The target is a flavodoxin family protein from Anaerolineae.

Target sequence: MNTIVIYDSLYGNTKVIAQAIAAGIPGEVKLIHVDTVSTNEIRAADLLIVGGPTHGGGPSDVMKAFLTTLDDTALTGKPAATFDTRLTWWWLRPFGYAAPKIAKHLEKKGGRPVGKAEGFFVTGGKGPLQAGEVERTATWAAEIVQLVEGAVTPVSANK

Starting minibinder sequence: LEEELEEYKKEFGEEFFKQIRELKNDPDFLGNVDLDEVDFDEDVKVLMAAAKEEGIDMDEEKAKRLLRFILRVIEEFQQ

This is the structural model for those sequences.
């Protein structure tokens, strides 16, 4: 299984999370910034993981541009998981977060959602990451891999 | 706007006040909110649920006032 981890990061916090995801996934893992990724690299991957910081309740402009570039069938059936970095401020919740919106975009482009769109907390607008979030990243990455490897087996006989 | 902010400090605490101050200086947040996608009535419900999870007592009137204030901060930035 080969995995591509595509990320955007303004202050470095999301990059730290993306690096921890890549380190926690077995097999070939390509970690690449969203500005530099090609369609061929995405097509070649068995698992797509996409993440970025939450800006105003959604993905950054750079991430939005990437998502818009994908045509409507770009990911047909490709397993996709998403993550974001987000503030802990309870009153921001009505505005939403990047990872669920990225996941929705990828699904509209044919991606197959894997696991929950996951958020990792920063303590302020520029960071740092909340204590424990890097460790929690490894748990999430392992969960994603289990769900993808389990999906290779016919699911209709399970549950 | 400053007078309202002092009222909210008393009502929601020092941490909220500090967070609002930080937000007002965050063009990445303020500039990226899609005001056309805001569903005020649904967002009030979301805000009340979030407050409850934090142990904050918030009736609907209070939630509406808070949400209107936040949206006004965003609108003034985007103009």
């Amino acid at each position: 299984m080969n995995t591509i981890v595509i990320y955007d990061s303004l202050y470095g916090n999301t990059k730290v999370i993306a690096q921890a995801i890549a380190a926690g996934i077995p097999g070939e893992v390509k970690l690449i910034h969203v500005d530099t990724v090609s369609t061929n690299e995405i097509r070649a991957a068995d698992l797509l993981i996409v993440g970025g910081p939450t800006h105003g309740g959604g993905p950054s402009d750079v991430m939005k541009a990437f998502l818009t570039t994908l045509d409507d069938t770009a990911l047909t059936g490709k397993p996709a998981a998403t993550f974001d970095t987000r503030l802990t401020w309870w009153w921001l919740r009505p505005f939403g977060y990047a990872a669920p919106k990225i996941a929705k975009h990828l699904e509209k482009k044919g991606g197959r959602p894997v696991g929950k769109a996951e958020g990792f907390f920063v303590t302020g607008g520029k960071g740092p990451l909340q204590a424990g979030e890097v460790e929690r990243t490894a748990t999430w990455a392992a969960e994603i891999v289990q769900l993808v490897e389990g999906a290779v087996t016919p699911v209709s006989a399970n549950k | 706007l400053e007078e309202e902010l002092e009222e909210y400090k008393k009502e929601f605490g020092e941490e909220f006040f500090k967070q609002i101050r930080e937000l007002k200086n965050d063009p990445d947040f303020l500039g990226n909110v899609d005001l056309d996608e805001v569903d005020f009535d649904e967002d009030v419900k979301v805000l009340m649920a979030a407050a409850k999870e934090e142990g904050i007592d918030m009736d609907e009137e209070k939630a509406k006032r808070l949400l209107r204030f936040i949206l006004r901060v965003i609108e003034e930035f985007q103009q």

All structures here are models, and each verdict on stronger, weaker or unchanged binding comes from computation rather than measurement.

## Variant 1: E22Q+L47W+E53A

In the starting binder, Glu22 rests against the target's Trp89 and hydrogen-bonds to the backbone of Gly125. Binder Leu47 contacts target Trp90, Trp91 and Pro94, while binder Glu53 forms a salt bridge with target Arg93.

For this variant, predicted affinity declines sharply, and no reliable bound arrangement emerges. Tryptophan may crowd the leucine's site, and alanine cannot form a salt bridge, but the edits' effects cannot be separated. The starting design remains the incumbent, the best so far.

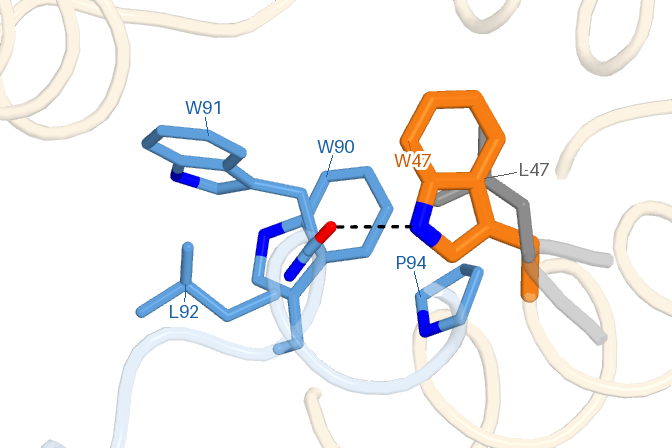
L47W near target Trp90, Trp91, Leu92 and Pro94, with the old side chain gray, the new one orange and target residues blue. Throughout, dashed lines are the polar contacts of just the one model drawn; the text follows the consensus of the predictions, so the two can differ.

## Variant 2: Q19N+I56A

Binder Gln19 lies against target Trp89 and Trp91, hydrogen-bonding to the latter. Binder Ile56, in a loop, contacts target Trp90.

The predicted binding outlook is strongly negative, and the model cannot place the binder with confidence. Both edits shorten a side chain, plausibly pulling it out of reach of the tryptophans. Neither is kept.

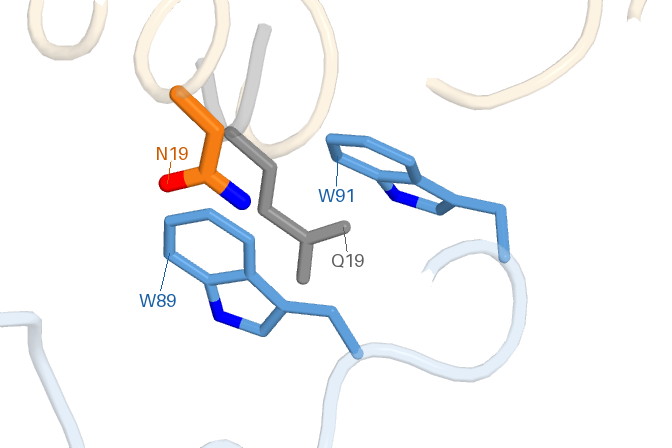
Q19N beside target Trp89 and Trp91, with the variant superimposed on the earlier design's pose.

## Variant 3: F12L+K62E

Neither Phe12, in the binder's first helix, nor Lys62, in its fourth, touches the target consistently.

Once these edits are in the sequence, affinity is expected to be higher. Leu12 now meets target Trp90, which binder Met58 leaves, while Glu62 stays out of contact. The branched leucine may fit the indole ring better, though the charge reversal could also contribute. This variant becomes the incumbent.

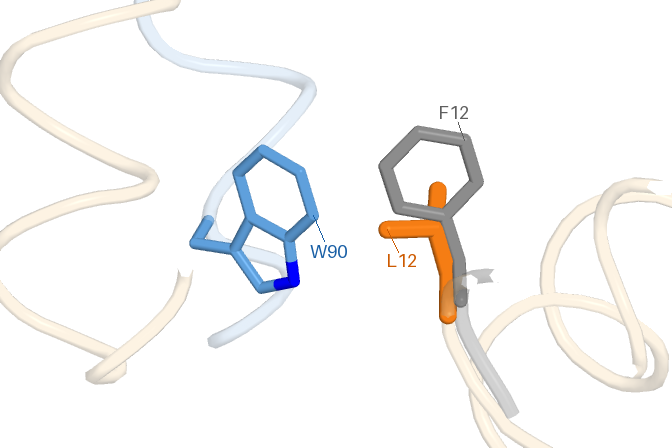
F12L next to target Trp90.

## Variant 4: L47I+E53M

In the binder's third helix, Leu47 touches target Trp90, Trp91 and Pro94, and Glu53 pairs with target Arg93.

With both edits made, the binder is predicted to grip more loosely than the incumbent. Ile47 retains only Pro94, and Met53 makes no lasting contact. Isoleucine's branching near the backbone may limit its reach, and methionine offers arginine no countercharge. Both edits are dropped.

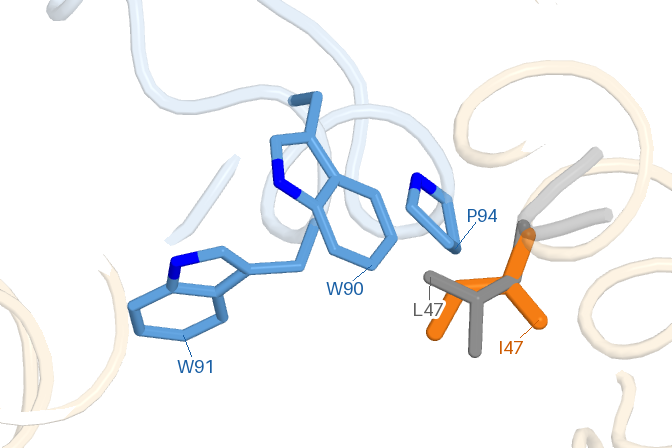
L47I among target Trp90, Trp91 and Pro94.

## Variant 5: F16L+D43N

Binder Phe16, in the second helix, sits against target Trp91, and binder Asp43 against target Pro94.

In the model, this variant binds less tightly than the incumbent, which stays. Both new residues keep the same partners, so the contacts do not explain the decline. Leucine may simply cover the indole less well than an aromatic ring does.

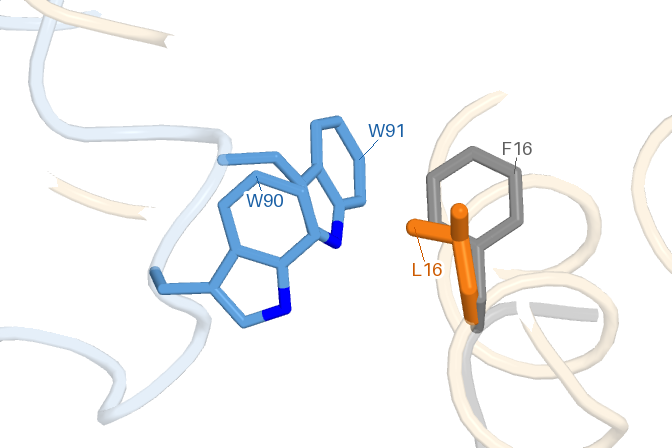
F16L near target Trp90 and Trp91.

## Variant 6: Q19W+F29N+D43V

Binder Gln19 engages target Trp89 and Trp91, the binder's loop residue Phe29 touches target Gly56 and Leu92, and binder Asp43 meets target Pro94.

The computed result is much weaker binding than the incumbent's, with no dependable pose. Trading a hydrophobic ring for a small amide at 29 could be costly, as could the bulk at 19. None of the edits is kept.

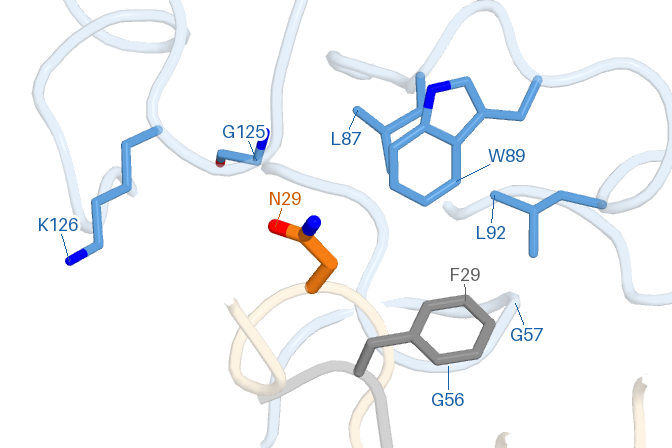
F29N amid target Gly56, Leu87, Trp89, Leu92 and Gly125.

## Variant 7: Q19F+E53R

Both binder residues make polar links to the target: Gln19 a hydrogen bond to Trp91, and Glu53 a salt bridge to Arg93.

Predicted affinity declines, so the incumbent stands. Phe19 reaches target Trp89, Trp91 and Leu92 but cannot make the hydrogen bond, and binder Ile20 and Leu23 lose Trp91. Arg53 puts a positive charge beside Arg93. Repulsion and disturbed packing probably outweigh the added contacts.

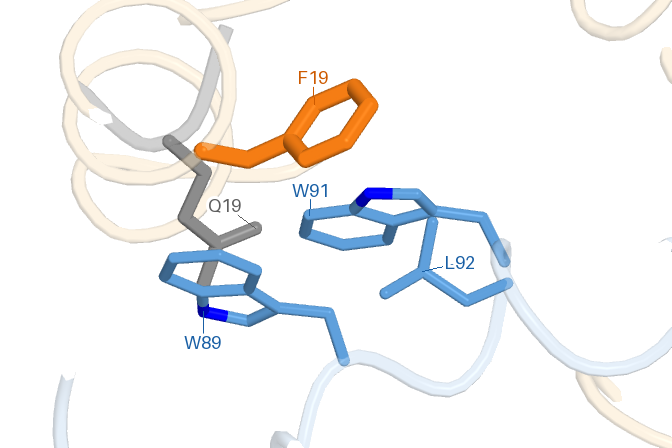
Q19F beside target Trp89, Trp91 and Leu92.

## Variant 8: D28A+N32H+A63G

In the binder's long loop, Asp28 hydrogen-bonds to target Tyr11, and both it and Asn32 touch target His55. Binder Ala63 has no regular target partner.

The modelled binding outlook is positive. Ala28 and His32 only graze the target, and Gly63 stays clear. However, binder Phe29 moves from target Gly56 and Leu92 to Tyr11 and Leu87, and binder Asp26 gains a salt bridge with target Lys126. The benefit may come from the loop resettling, though no single edit can be credited. All three are carried forward.

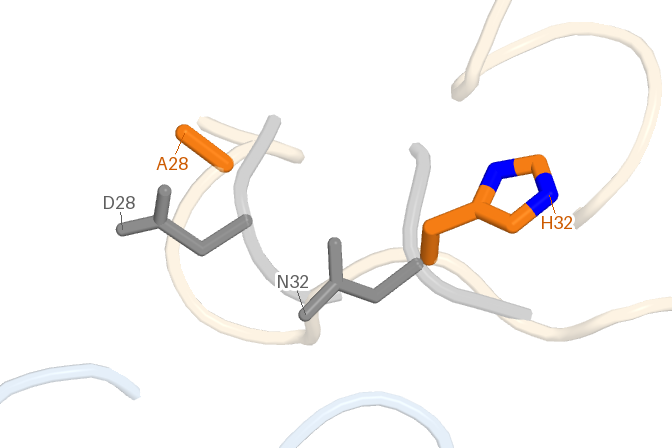
D28A and N32H, with the old binder superimposed on the new pose and no target residue near enough to draw.

## Variant 9: D43S+E53D

Binder Asp43 contacts target Pro94, and binder Glu53 pairs with target Arg93.

With these edits in place, affinity is predicted to be higher. Ser43 just brushes Pro94, Asp53 preserves the salt bridge, and binder Val38 gains contact with target Phe95. A shorter acid may hold the arginine with less flexibility, or serine may let the surfaces settle closer. This is the new incumbent.

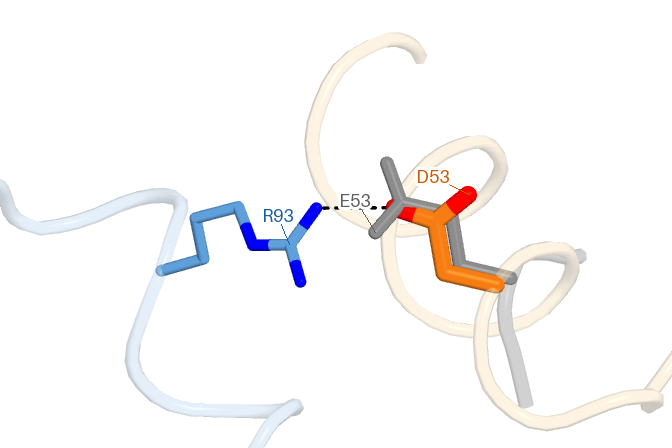
E53D facing target Arg93.

## Variant 10: E11V+P27E+V46T

Binder Glu11 and Pro27 have no persistent target contacts, whereas binder Val46 lies against target Arg93 and Pro94.

The edited binder is expected to grip about as tightly as the incumbent, which is retained. Thr46, shaped much like valine, keeps both partners, and Val11 and Glu27 add none. The Asp26 salt bridge and Phe29's contacts with target Tyr11 and Leu87 disappear, perhaps offset by binder Leu23 meeting target Trp89 and Trp91.

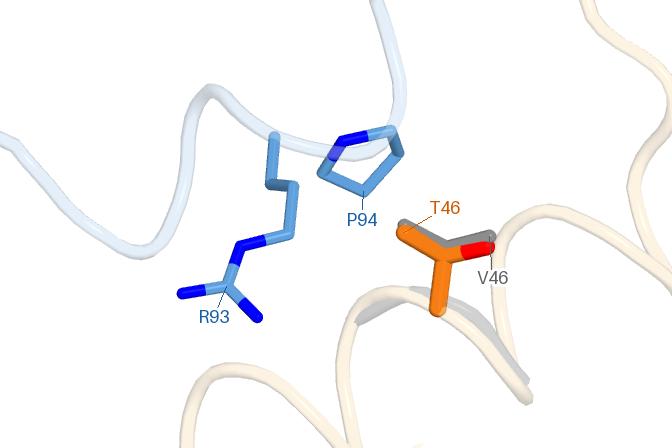
V46T against target Arg93 and Pro94.

## Variant 11: V46T+E61A+L67F

Binder Val46 contacts target Arg93 and Pro94, binder Glu61 has no stable partner on the target, and binder Leu67 only skims target Phe95.

By prediction, this variant binds about as tightly as the incumbent and does not replace it. Thr46 keeps valine's contacts, and Ala61 makes none. Phe67 reaches both Pro94 and Phe95, yet the extra packing brings no evident net gain.

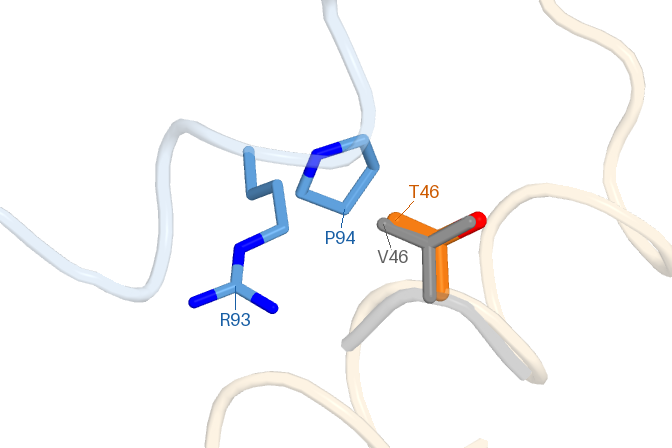
V46T beside target Arg93 and Pro94.

## Variant 12: V46T+L67F

The same edits at binder Val46, by target Arg93 and Pro94, and binder Leu67, near target Phe95, now come without E61A.

Computed binding is about as strong as the incumbent's. The contacts match those of the previous variant, suggesting that E61A matters little. The pair is set aside.

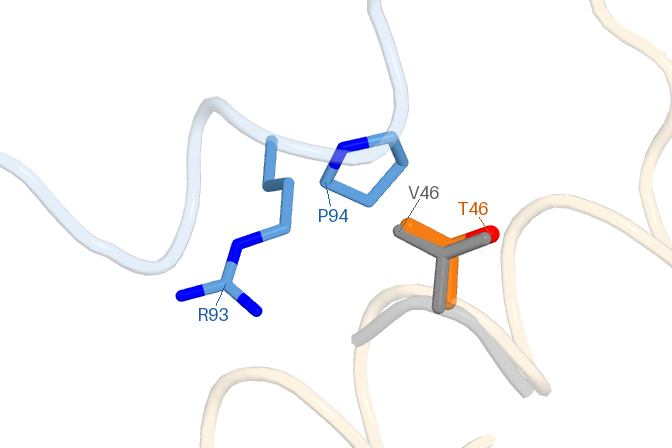
V46T near target Arg93 and Pro94.

## Variant 13: K64R+L67F

In the binder's fourth helix, Lys64 makes no sustained target contact, and Leu67 lightly touches target Phe95.

Predicted affinity holds steady, and so does the incumbent. Arg64 remains out of contact, while Phe67 again meets Pro94 and Phe95. The larger ring appears tolerated without being useful.

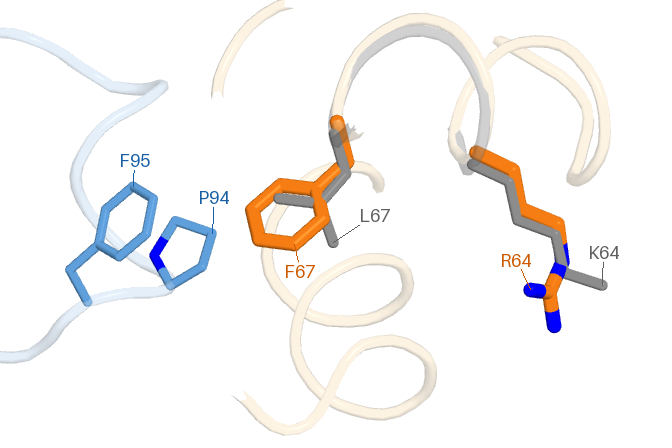
L67F and K64R, with target Pro94 and Phe95.

## Variant 14: Q19W+A50Q

Binder Gln19 contacts target Trp89 and hydrogen-bonds to Trp91. The small binder Ala50 sits against target Trp90 and Arg93.

The computed outlook is strongly negative. Trp19 adds target Leu92 but gives up the hydrogen bond, while Gln50 gains one to Arg93. Binder Ile20, Phe29 and Leu30 lose target Trp91, Tyr11 and Leu92, respectively, suggesting that the added bulk displaces existing packing. Both edits are discarded.

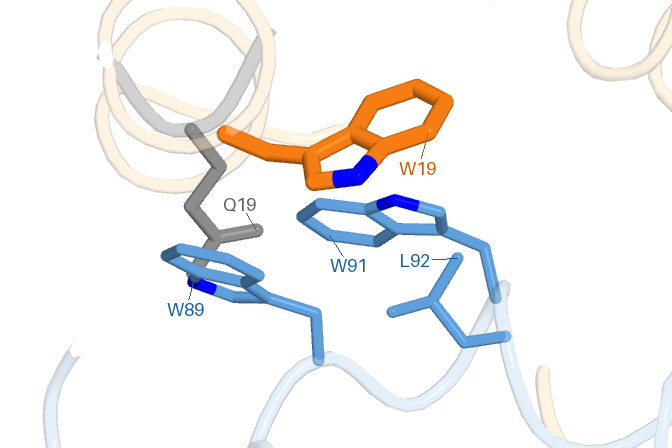
Q19W among target Trp89, Trp91 and Leu92.

## Variant 15: D26N+D34N+V46T

Binder Asp26 pairs with target Lys126, binder Asp34 has no consistent target contact, and binder Val46 touches target Arg93 and Pro94.

Once these edits are present, affinity is expected to be lower. Asn26 loses the salt bridge, binder Glu22 its hydrogen bond to target Gly125, and binder Phe29 its contact with target Tyr11. Since Thr46 has appeared harmless before, removing the loop's negative charges is the likelier cause. The incumbent stays.

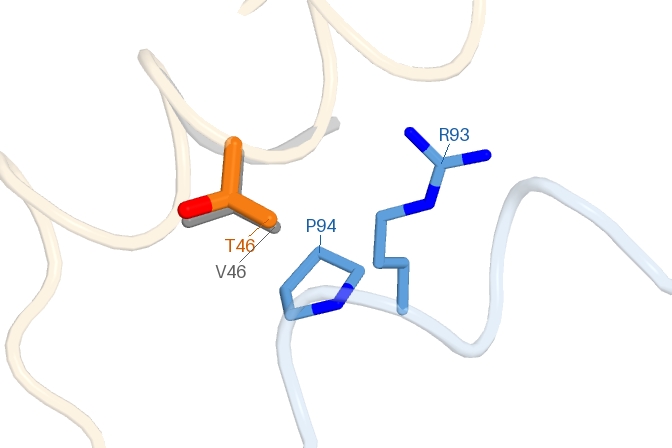
V46T alongside target Arg93 and Pro94.

## Variant 16: G31A+D34N

In the binder loop, Gly31 grazes target His55 and Gly56, while Asp34 lacks a regular partner.

This binder is predicted to grip more loosely than the incumbent and is dropped. Neither new residue holds a target contact. The surrounding contacts shift as in variant 10, which carried no penalty, so they explain little. Losing glycine's flexibility or aspartate's charge may matter instead.

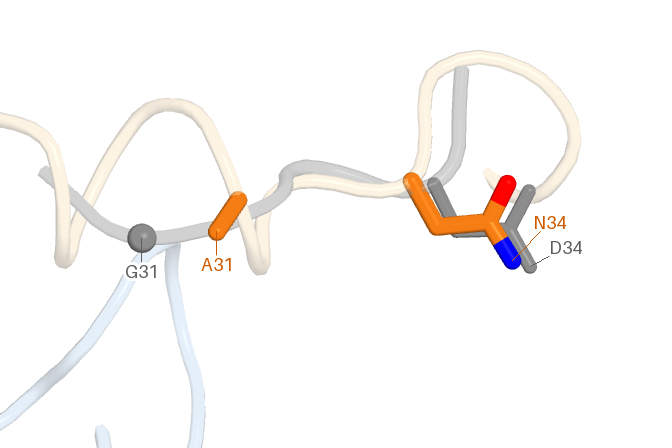
G31A and D34N, with the old binder overlaid on the new pose and no target residue within drawing distance.

## Variant 17: G31Q+A50R

Binder Gly31 lightly touches target His55 and Gly56, and binder Ala50 nestles against target Trp90 and Arg93.

In the model, this variant binds far less tightly than the incumbent. Gln31 loses touch with the target, and Arg50 keeps alanine's partners but brings a like charge close to Arg93. Repulsion and crowding are plausible causes, possibly compounded by a stiffer loop. Neither edit is kept.

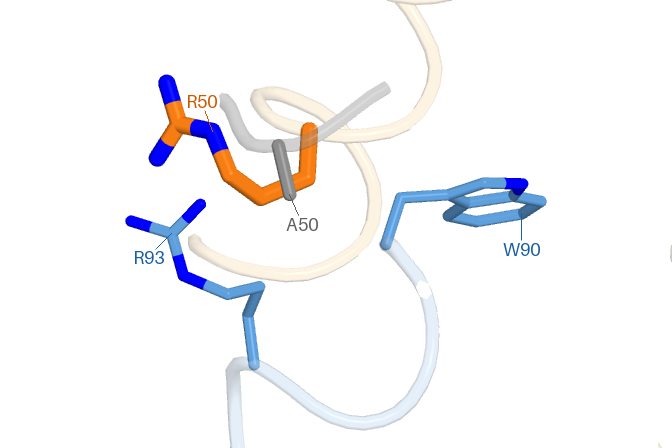
A50R next to target Trp90 and Arg93.

## Variant 18: Q19N+D53E

Binder Gln19 contacts target Trp89 and Trp91, hydrogen-bonding to Trp91, and binder Asp53 pairs with target Arg93.

Computed binding is much weaker than the incumbent's, so the edits are dropped. Glu53 maintains the salt bridge, but Asn19 touches only Trp89, and the Asp26 salt bridge also disappears. Asparagine is probably too short to reach Trp91, although undoing E53D may contribute.

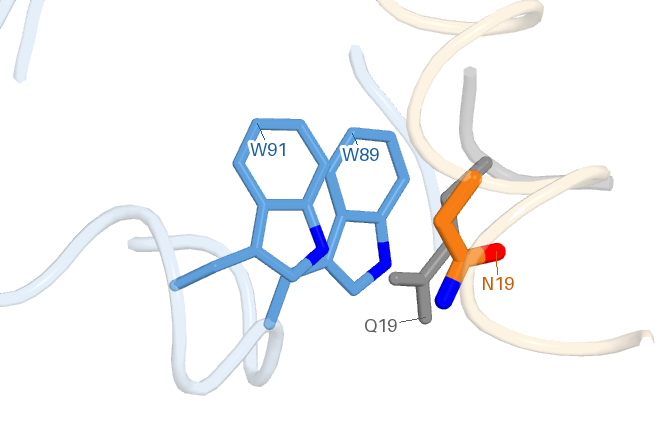
Q19N near target Trp89 and Trp91.

## The best design

Variant 9 is the best overall. It carries F12L+D28A+N32H+D43S+E53D+K62E+A63G and is predicted to bind far better than the starting design, with a confidently modelled interface.

Final sequence: LEEELEEYKKELGEEFFKQIRELKNDPAFLGHVDLDEVDFDESVKVLMAAAKDEGIDMDEEEGKRLLRFILRVIEEFQQ

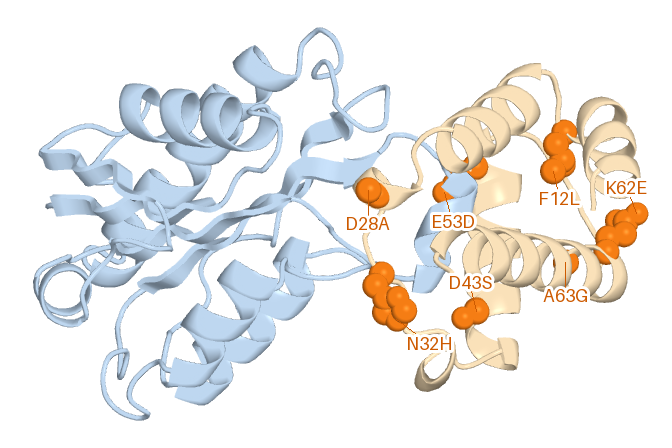
The final complex, with the target pale blue, the binder pale orange and side chains that differ from the start as orange spheres.

## What this target wants

The predictions favor close hydrophobic packing around the target's aromatic stretch from Trp89 to Phe95. Binder Leu12, Leu47, Ala50, Ala51, Ile56 and Leu66 surround Trp90. Binder Phe16, Ile20, Leu47 and Ile70 cover Trp91, while Val33, Val38, Ile70, Leu71 and Ile74 meet Phe95. From the binder's loop, Phe29 reaches target Tyr11, Leu87 and Trp89.

They also favor well-placed polar groups on the binder. Glutamine at 19 hydrogen-bonds to target Trp91, and every variant replacing it fares worse. An acid at 53, aspartate in the best design, complements target Arg93. Binder Glu22 bonds to the target's Gly125 backbone, and Asp26 pairs with target Lys126, though that bridge seems less essential.

Because the edits came in groups, the cautions are inferences. The models disfavor positive charge near target Arg93, larger side chains at binder position 50, and replacing binder Leu47 or Gly31. Threonine at 46 and phenylalanine at 67 appear acceptable, but extra contacts alone do not guarantee better predicted binding.